Mutating an antibody Fv against coenzyme PQQ synthesis protein D

The target is coenzyme PQQ synthesis protein D from Clostridium: MLGYNTKVCQSKQIDTADLNGDKVMMNLDKGKYFALNSVGSHIWDMMIEEIYVKDLIKILLKEYNVNKKTCESNVLNYLGVLENEELITIK

The starting Fv, with each chain numbered sequentially: VH: EVQLVESGGGLVQPGGSLRLSCAASGFTLSESFMNWVRQAPGKGLEWVGQIFNAKFHYTTHYAESVKGRFTISRDDSKNSLYLQMNSLKTEDTAVYYCARLDFSSKSFDYWGQGTTVTVSS VL: DIVMTQTPLSLSVTPGQPASISCKSSQSLDSFFGKIGLNWVLQKPGQSPQRLIYEVSNRDSGVPDRFSGSGSGTDFTLKISRVEAEDVGVYYCMQLRSGVTFGQGTKLEIK

Predicted structure:
Amino acid sequence: MLGYNTKVCQSKQIDTADLNGDKVMMNLDKGKYFALNSVGSHIWDMMIEEIYVKDLIKILLKEYNVNKKTCESNVLNYLGVLENEELITIK
Amino acid sequence: EVQLVESGGGLVQPGGSLRLSCAASGFTLSESFMNWVRQAPGKGLEWVGQIFNAKFHYTTHYAESVKGRFTISRDDSKNSLYLQMNSLKTEDTAVYYCARLDFSSKSFDYWGQGTTVTVSS
Amino acid sequence: DIVMTQTPLSLSVTPGQPASISCKSSQSLDSFFGKIGLNWVLQKPGQSPQRLIYEVSNRDSGVPDRFSGSGSGTDFTLKISRVEAEDVGVYYCMQLRSGVTFGQGTKLEIK
């Protein structure tokens, strides 16, 4: 279950490209593209190594001027999208 | 100026085959993902399929209605995109457009003028 | 597949009056930190489709500021603040979150 005490990590062998400064991740089997803005790209890079969701959120709250509830909701929803697309693994 | 020009449409009997071309100019096709979209007479737009570039192994994807019958290919040296249509059905009657995917805007930024395919006995 | 549902399918508008077109998706198009692949396409009579609005609210080059897009999640809207004769055509929403699908189209006519 994806939550604060969940560890997240990029899935192995995900196809990515930098296109016009945007990070794009691809599911070639399904023909889907997932283009990230700068914040999404930053979060993606934070998951190169396994990280707890709570620690990821803590870092983001220090880096961005955003209220805690909004940050938590958006991060958990974003990670849920990535998990559903098999772009990340959870423990 | 980016331009996409489709050609090769015509009249064909059910079960026949037809090959459409899309000539690209004003940009480097080899860096782009390309799509085919069709529009039956008096109907809306329907996505047909896509082809990735060389970095992604020219991988193709198709709408279920055409899978197994249509094949998208490209010749980057000729700046050209192709749609091979086999086992044509009357419901394949449409104007066929090629369209370029722009990742920066996550949209189809340029469309061709279209070529008409009529499948009729 | 994500189904895109437009309402209304037809509009007849007096010149100078506003118009509004709704587009609803069967699944959320939110990416939260990704780009939202919700677009509006215009097909003028006798012409091929052309990009109008991309990423929900960004006007393509040359599109007048009387056109505006908005929305999130499953609900999106195209508004024309003052309809002009040149605005006639069929408006399609389309999504690129999962495959590519189009709404049914909304035909705009001048009364």
């Amino acid at each position: 279950m994806l939550g604060y005490n969940t560890k997240v990590c990029q899935s192995k062998q995900i196809d990515t490209a930098d296109l016009n400064g945007d990070k794009v991740m691809m599911n070639l089997d399904k023909g889907k593209y997932f283009a990230l803005n700068s914040v999404g790209s930053h979060i993606w890079d934070m998951m190169i190594e396994e990280i707890y969701v709570k620690d990821l959120i803590k870092i983001l709250l220090k880096e961005y001027n955003v209220n805690k509830k909004t940050c938590e909701s958006n991060v958990l929803n974003y990670l849920g999208v990535l998990e559903n697309e098999e772009l990340i693994t959870i423990k | 100026e980016v331009q996409l020009v489709e050609s090769g449409g015509g009249l064909v009997q059910p079960g026949g085959s037809l090959r459409l071309s899309c000539a690209a100019s004003g940009f480097t096709l080899s860096e782009s993902f390309m799509n085919w979209v069709r529009q039956a007479p008096g109907k809306g737009l329907e996505w047909v399929g896509q082809i990735f570039n060389a970095k992604f192994h020219y991988t193709t994807h198709y709408a279920e209605s055409v899978k197994g019958r249509f094949t998208i290919s490209r010749d980057d040296s000729k700046n050209s995109l192709y749609l091979q249509m086999n086992s044509l059905k009357t419901e394949d009657t449409a104007v066929y457009y090629c369209a370029r995917l722009d990742f920066s805007s996550k949209s189809f930024d340029y469309w061709g003028q279209g070529t008409t395919v009529t499948v009729s006995s | 597949d994500i189904v895109m549902t437009q309402t209304p399918l037809s509009l007849s508008v007096t010149p100078g009056q506003p118009a509004s077109i709704s587009c609803k998706s069967s699944q959320s198009l939110d990416s939260f930190f990704g780009k939202i692949g919700l677009n509006w396409v215009l097909q003028k009579p006798g012409q091929s489709p052309q990009r109008l609005i991309y990423e929900v609210s960004n006007r393509d080059s040359g599109v007048p500021d009387r056109f505006s897009g908005s929305g999130s999640g499953t609900d999106f809207t195209l508004k024309i603040s003052r309809v002009e004769a040149e605005d006639v055509g069929v408006y399609y929403c389309m999504q690129l979150r999962s495959g590519v699908t189009f709404g049914q189209g909304t035909k705009l006519e001048i009364k």

All structures and binding effects described here are computed predictions, not measurements.

Trial 1 combines heavy Ser104 to His with light Phe33 to Ser, giving a far poorer predicted binder, so the start remains the working design. Light Phe33, in CDR-L1, hydrogen-bonds through its backbone to target Asn37 and rests against a helical patch of target Val39, Gly40, Ile43, Asn74, Val75 and Tyr78. Heavy Ser104, in CDR-H3, only grazes target Asn20 and Asp22. Losing the ring is the likelier cause, but the variant has no reliable pose and the mutations are not separated.

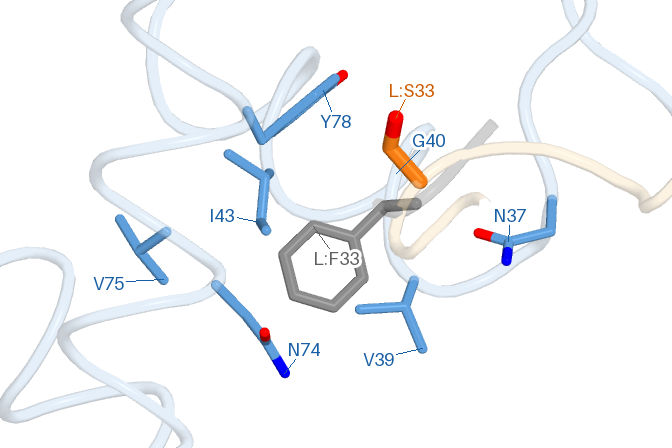
Light Phe33 to Ser, with the old side chain gray, the new one orange and target residues, including Val39, Ile43 and Tyr78, blue. Throughout, dashed lines are the polar contacts of just the one model drawn; the text goes by what most predictions agree on, which may be fewer bonds.

Trial 2, light Ser31 to Leu, yields a poorer predicted binder and is dropped. This CDR-L1 serine just brushes target Tyr78. A larger side chain may not fit there, though the variant cannot be placed confidently enough to tell.

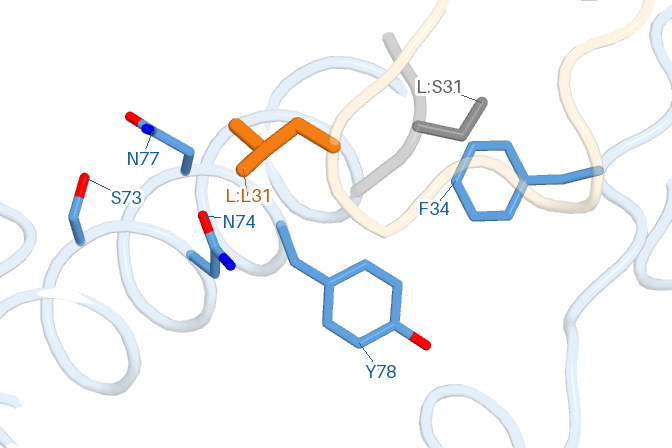
Light Ser31 to Leu, laid onto the earlier design's pose, near target Asn74, Asn77 and Tyr78.

In trial 3, heavy Lys55 to Asn makes a much poorer predicted binder, so lysine stays. It sits in CDR-H2 and scarcely reaches target Thr16 and Ala17. Such slight contact does not explain the loss, and the variant's pose is uncertain.

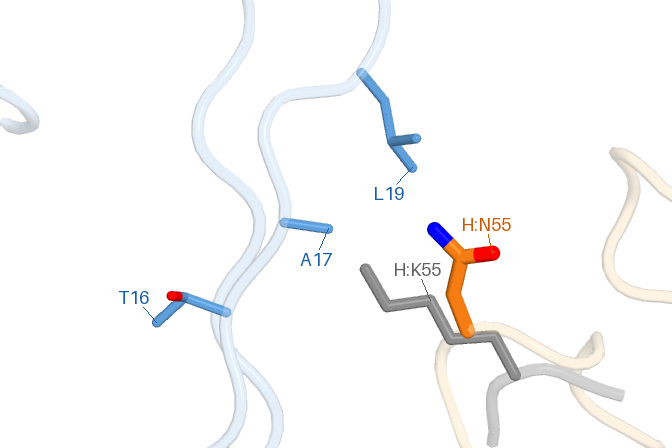
Heavy Lys55 to Asn beside target Thr16, Ala17 and Leu19.

Trial 4 changes light Phe33 to Asn alone, and this far poorer predicted binder is discarded. No dependable pose emerges, but a small polar amide is presumably a weak substitute for a ring against target Val39, Ile43, Val75 and Tyr78.

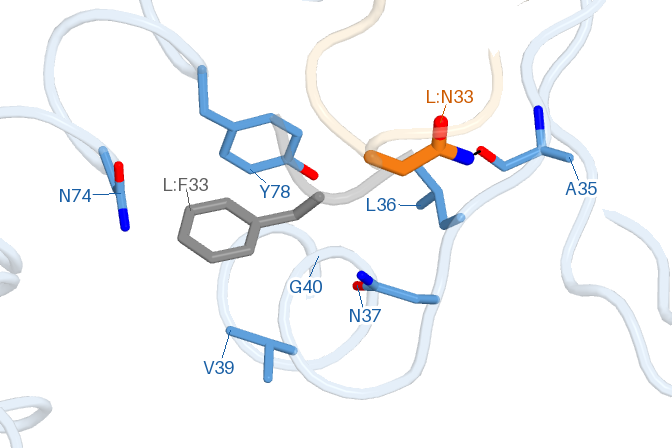
Light Phe33 to Asn among target Asn37, Val39, Gly40 and Tyr78.

With heavy Phe56 to Tyr, trial 5 produces a poorer predicted binder, also set aside. The CDR-H2 phenylalanine lies against target Asp15, Ala17, Met26 and Leu28. An added hydroxyl might lack room or a hydrogen-bond partner, although there is no trustworthy pose to check.

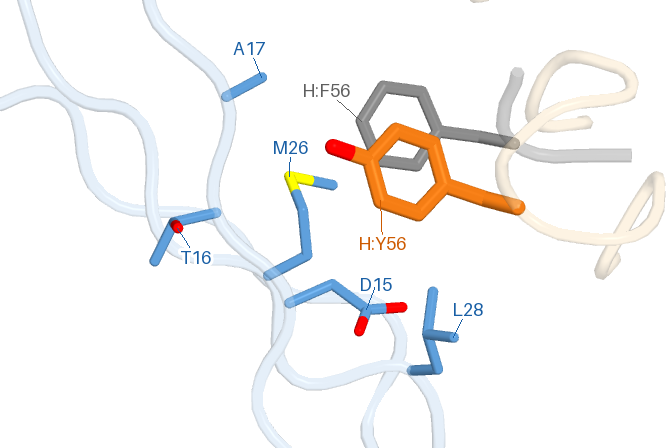
Heavy Phe56 to Tyr with target Asp15, Ala17, Met26 and Leu28.

Trial 6 pairs light Phe33 to Met with light Arg97 to Gly. The result is a far poorer predicted binder, and neither is kept. Flexible methionine may cover the helical patch less well than a flat ring, while light Arg97, in CDR-L3, only skims target Phe34, Val81 and Glu85. The binding mode is unresolved, and either mutation could be responsible.

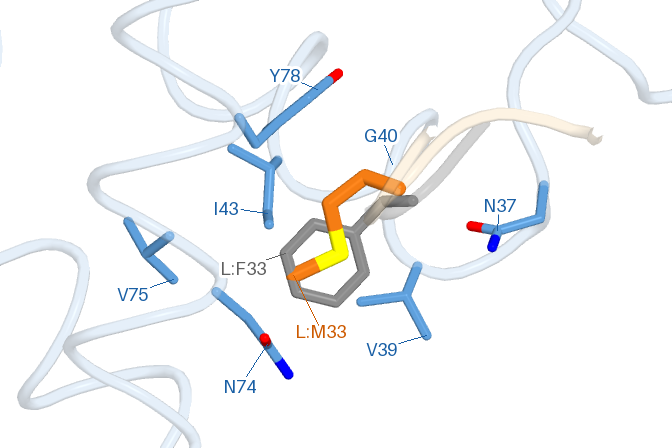
Light Phe33 to Met near target Val39, Ile43, Val75 and Tyr78.

Trial 7, light Gly34 to Ile, gives a better predicted binder and becomes the working design. The CDR-L1 glycine hardly meets target Ala35, Leu36 and Asn37, whereas isoleucine packs against target Leu36, Tyr78 and Val81. The gain plausibly comes from burying this hydrophobic surface. Nearby, light Phe32 leaves target Asn77, Tyr78 and Val81 for Asn74 and gains a backbone hydrogen bond to target Asn37.

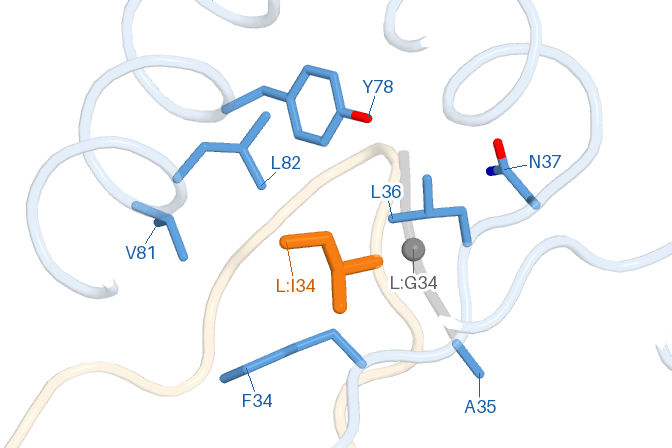
Light Gly34 to Ile with target Leu36, Tyr78 and Val81.

Trial 8 brings heavy Lys55 to Tyr and heavy Thr59 to Trp into CDR-H2, making a far poorer predicted binder that is dropped. Tyrosine keeps the packing lysine now has with target Ala17 and hydrogen-bonds to the target Thr16 backbone. Tryptophan lies against target Leu28 and Gly31, where threonine only grazed Leu28. However, heavy Gln50 loses its hydrogen bond to target Gly31, heavy Phe52 leaves that glycine, and heavy Phe56 leaves target Leu28. The new bulk may displace useful neighbours, or the lysine itself may matter, as trial 3 suggests.

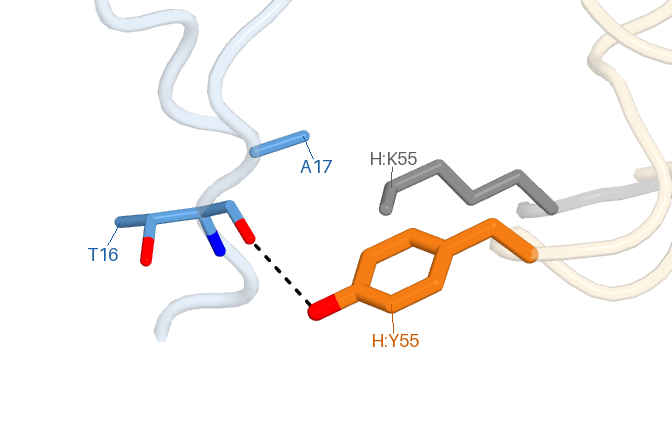
Heavy Lys55 to Tyr beside target Thr16 and Ala17.

In trial 9, light Phe33 to Leu is a much poorer predicted binder, so phenylalanine stays. Leucine preserves the backbone hydrogen bond with target Asn37 and contact with target Val39, Gly40 and Tyr78, but misses Ile43, Asn74 and Val75. Hydrophobicity without reach seems insufficient.

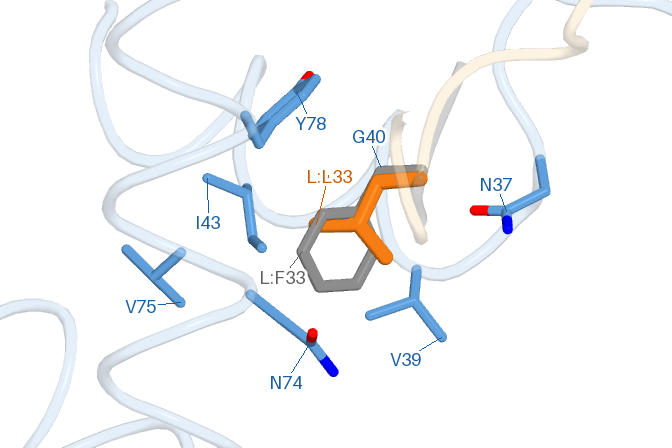
Light Phe33 to Leu among target Val39, Ile43, Asn74 and Val75.

Trial 10 takes light Ser31 to His, a poorer predicted binder that is not kept. Serine sits at the fringe of target Asn77 and Tyr78. Histidine hydrogen-bonds to Asn77 and the Tyr78 backbone and packs against both and target Val81, while light Ile34 loses Val81. The extra contacts may come at the price of crowding the loop.

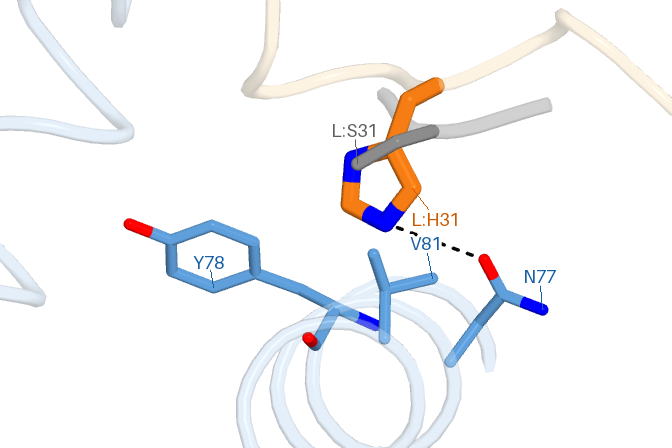
Light Ser31 to His with target Asn77, Tyr78 and Val81.

Light Phe32 to Pro, in trial 11, makes a better predicted binder and joins the working design. Proline retains contact with target Asn74 and adds Asn77, although the backbone hydrogen bond to target Asn37 disappears. Because proline restricts backbone motion, it may steady CDR-L1 in a shape suited to the helical patch.

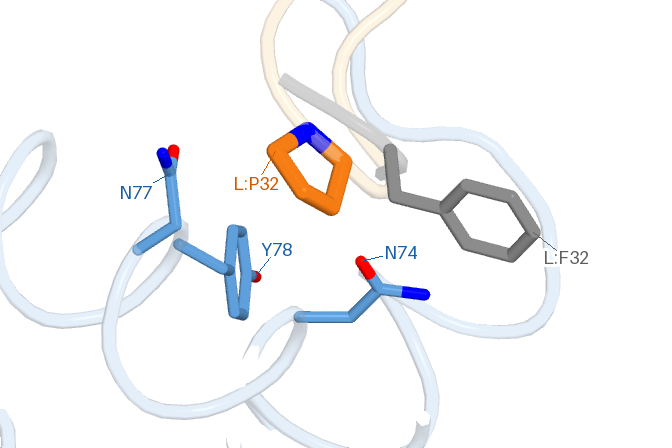
Light Phe32 to Pro near target Asn74, Asn77 and Tyr78.

Trial 12, light Phe33 to Val, leaves a far poorer predicted binder and is discarded. Valine touches target Asn37, Val39, Gly40 and Tyr78 and keeps the backbone bond, but like leucine falls short of Ile43, Asn74 and Val75. Light Pro32 trades target Asn77 for a backbone hydrogen bond to Asn37, and light Ile34 picks up target Phe34, apparently without compensating.

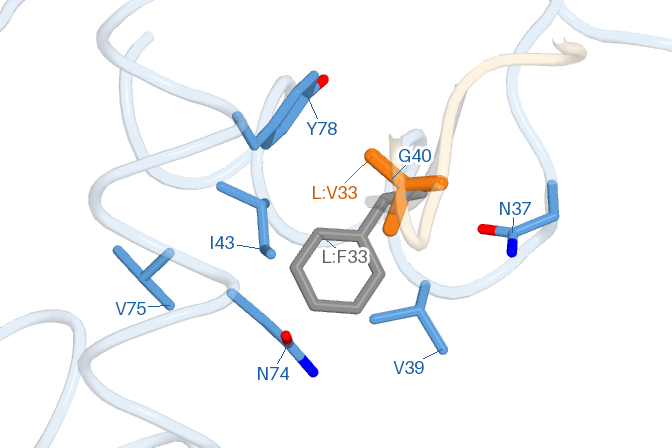
Light Phe33 to Val among target Asn37, Val39, Ile43 and Tyr78.

Trial 13 changes heavy Phe33 to Met, with predicted binding about the same, so the working design stands. The CDR-H1 ring contacts target Met26 and Tyr33. Methionine keeps only Met26, and heavy Phe52 loses target Gly31, which suggests that the Met26 contact is sufficient here.

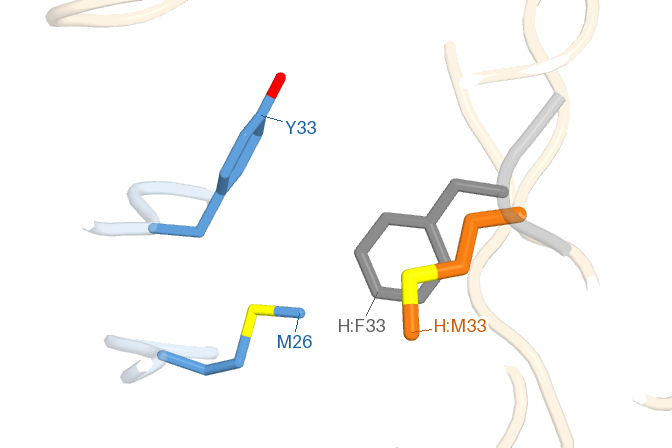
Heavy Phe33 to Met beside target Met26 and Tyr33.

Trial 14 combines heavy Phe103 to Tyr with heavy Phe108 to Gly in CDR-H3. This is a better predicted binder, and both are carried forward. Where heavy Phe103 lay against target Leu19 and Val24, tyrosine meets the target strand residues Tyr33 and Ala35 and hydrogen-bonds to the Ala35 backbone. Heavy position 108 has no lasting target contact before or after.

Elsewhere, heavy Lys55 gains target Thr16, heavy Thr59 gains target Leu28, and light Ile34 gains target Phe34. Heavy Leu101 leaves target Tyr33, while heavy Gln50 and Lys106 lose hydrogen bonds to the backbones of target Gly31 and Tyr33, respectively. Tyrosine may suit a strand offering both packing and polar backbone, and glycine may let the loop reshape, but neither can be credited alone.

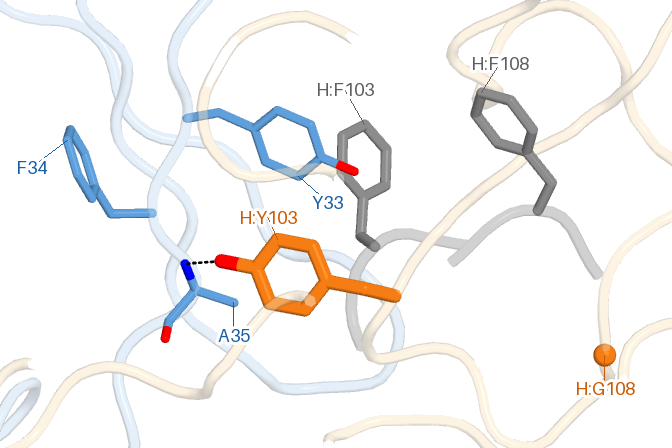
Heavy Phe103 to Tyr and Phe108 to Gly, with the old binder laid onto the new pose and target Tyr33, Phe34 and Ala35 drawn.

In trial 15, light Phe33 to Tyr is a roughly equal predicted binder and is not adopted. Tyrosine reproduces the phenylalanine contacts, including target Ile43, Asn74 and Val75, supporting the idea that this patch needs an aromatic ring. Heavy Tyr103 loses its hydrogen bond to target Ala35, so that bond may be dispensable.

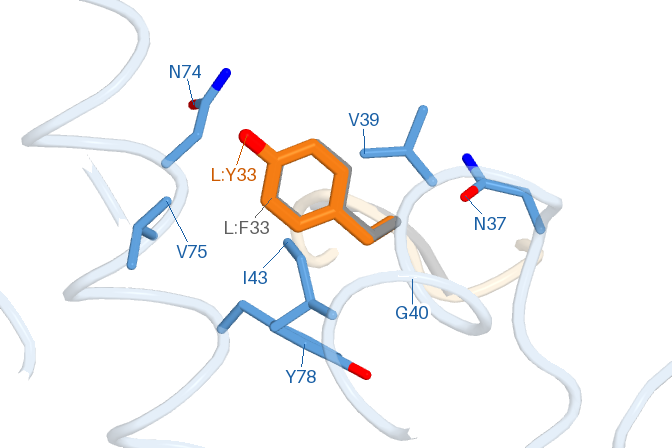
Light Phe33 to Tyr with target Ile43, Asn74, Val75 and Tyr78.

Trial 16, heavy Glu31 to Asp, leaves predicted binding essentially unchanged, and glutamate stays. Either acid only brushes target Leu19 from CDR-H1, as fits a peripheral position. Heavy Lys55 loses target Thr16 at no evident cost.

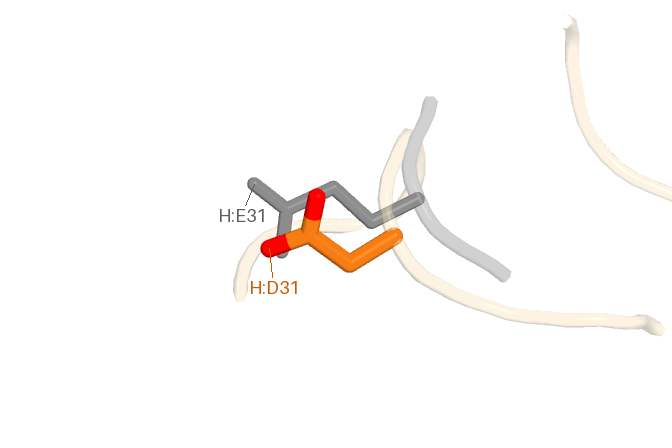
Heavy Glu31 to Asp, with no target residue close enough to draw.

Trial 17 changes light Ser31 to Asp, producing a far poorer predicted binder that is dropped. Serine now grazes target Asn77 and Val81, and aspartate only Asn77. Light Pro32 swaps its packing against target Asn77 for a backbone hydrogen bond to Asn37, and heavy Tyr103 loses its bond to target Ala35. These shifts hardly explain so large a loss. Together with leucine and histidine, the result suggests that this site prefers a small residue, with charge perhaps an added penalty.

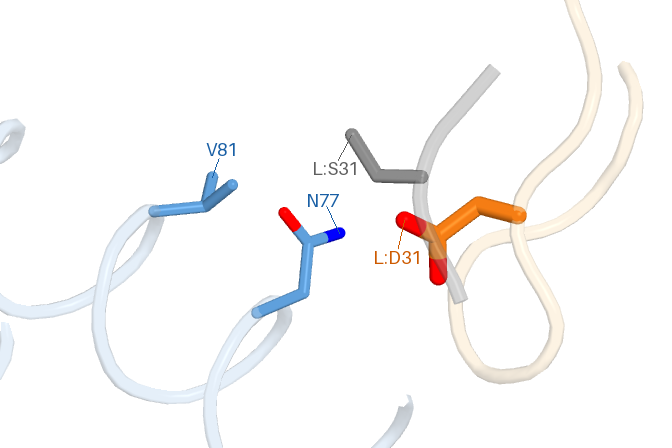
Light Ser31 to Asp near target Asn77 and Val81.

The best design overall comes from trial 14 and carries light Phe32 to Pro, light Gly34 to Ile, heavy Phe103 to Tyr and heavy Phe108 to Gly. It is a far better predicted binder than the start, with moderate confidence in its modelled interface.

Its sequence is: VH: EVQLVESGGGLVQPGGSLRLSCAASGFTLSESFMNWVRQAPGKGLEWVGQIFNAKFHYTTHYAESVKGRFTISRDDSKNSLYLQMNSLKTEDTAVYYCARLDYSSKSGDYWGQGTTVTVSS VL: DIVMTQTPLSLSVTPGQPASISCKSSQSLDSPFIKIGLNWVLQKPGQSPQRLIYEVSNRDSGVPDRFSGSGSGTDFTLKISRVEAEDVGVYYCMQLRSGVTFGQGTKLEIK

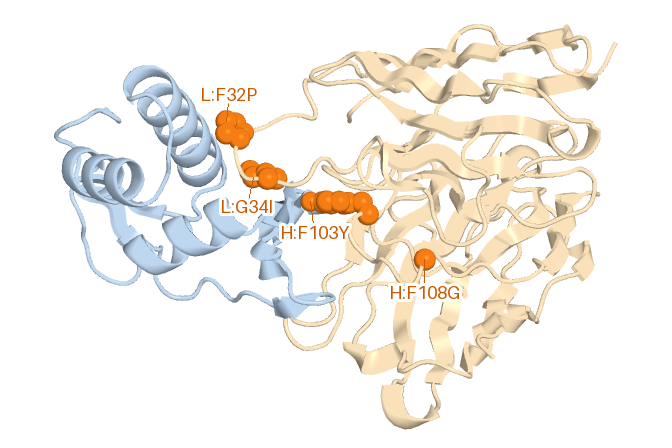
The whole final complex, with the target pale blue, the binder pale orange and side chains that differ from the start as orange spheres.

Against this target, the predictions favor a CDR-L1 fitted to the helical patch. That means phenylalanine or tyrosine at light 33 reaching target Ile43 and Val75, proline at light 32, and hydrophobic isoleucine at light 34 against target Phe34 and Tyr78. Light Lys35, never varied, adds a salt bridge to target Asp22.

On the heavy chain, they favor nonpolar side chains at 33, 52 and 56 around target Met26, lysine at 55, and Tyr103 against target Tyr33 and Ala35, accompanied by heavy Gly108. Heavy His61 supplies hydrogen bonds to the backbones of target Leu28 and Gly31, and heavy Ser104 bonds to target Asp22. The predictions argue against nonaromatic residues at light 33, larger or charged replacements for light Ser31, a hydroxyl on heavy Phe56, and added bulk that wins contacts at its neighbours' expense.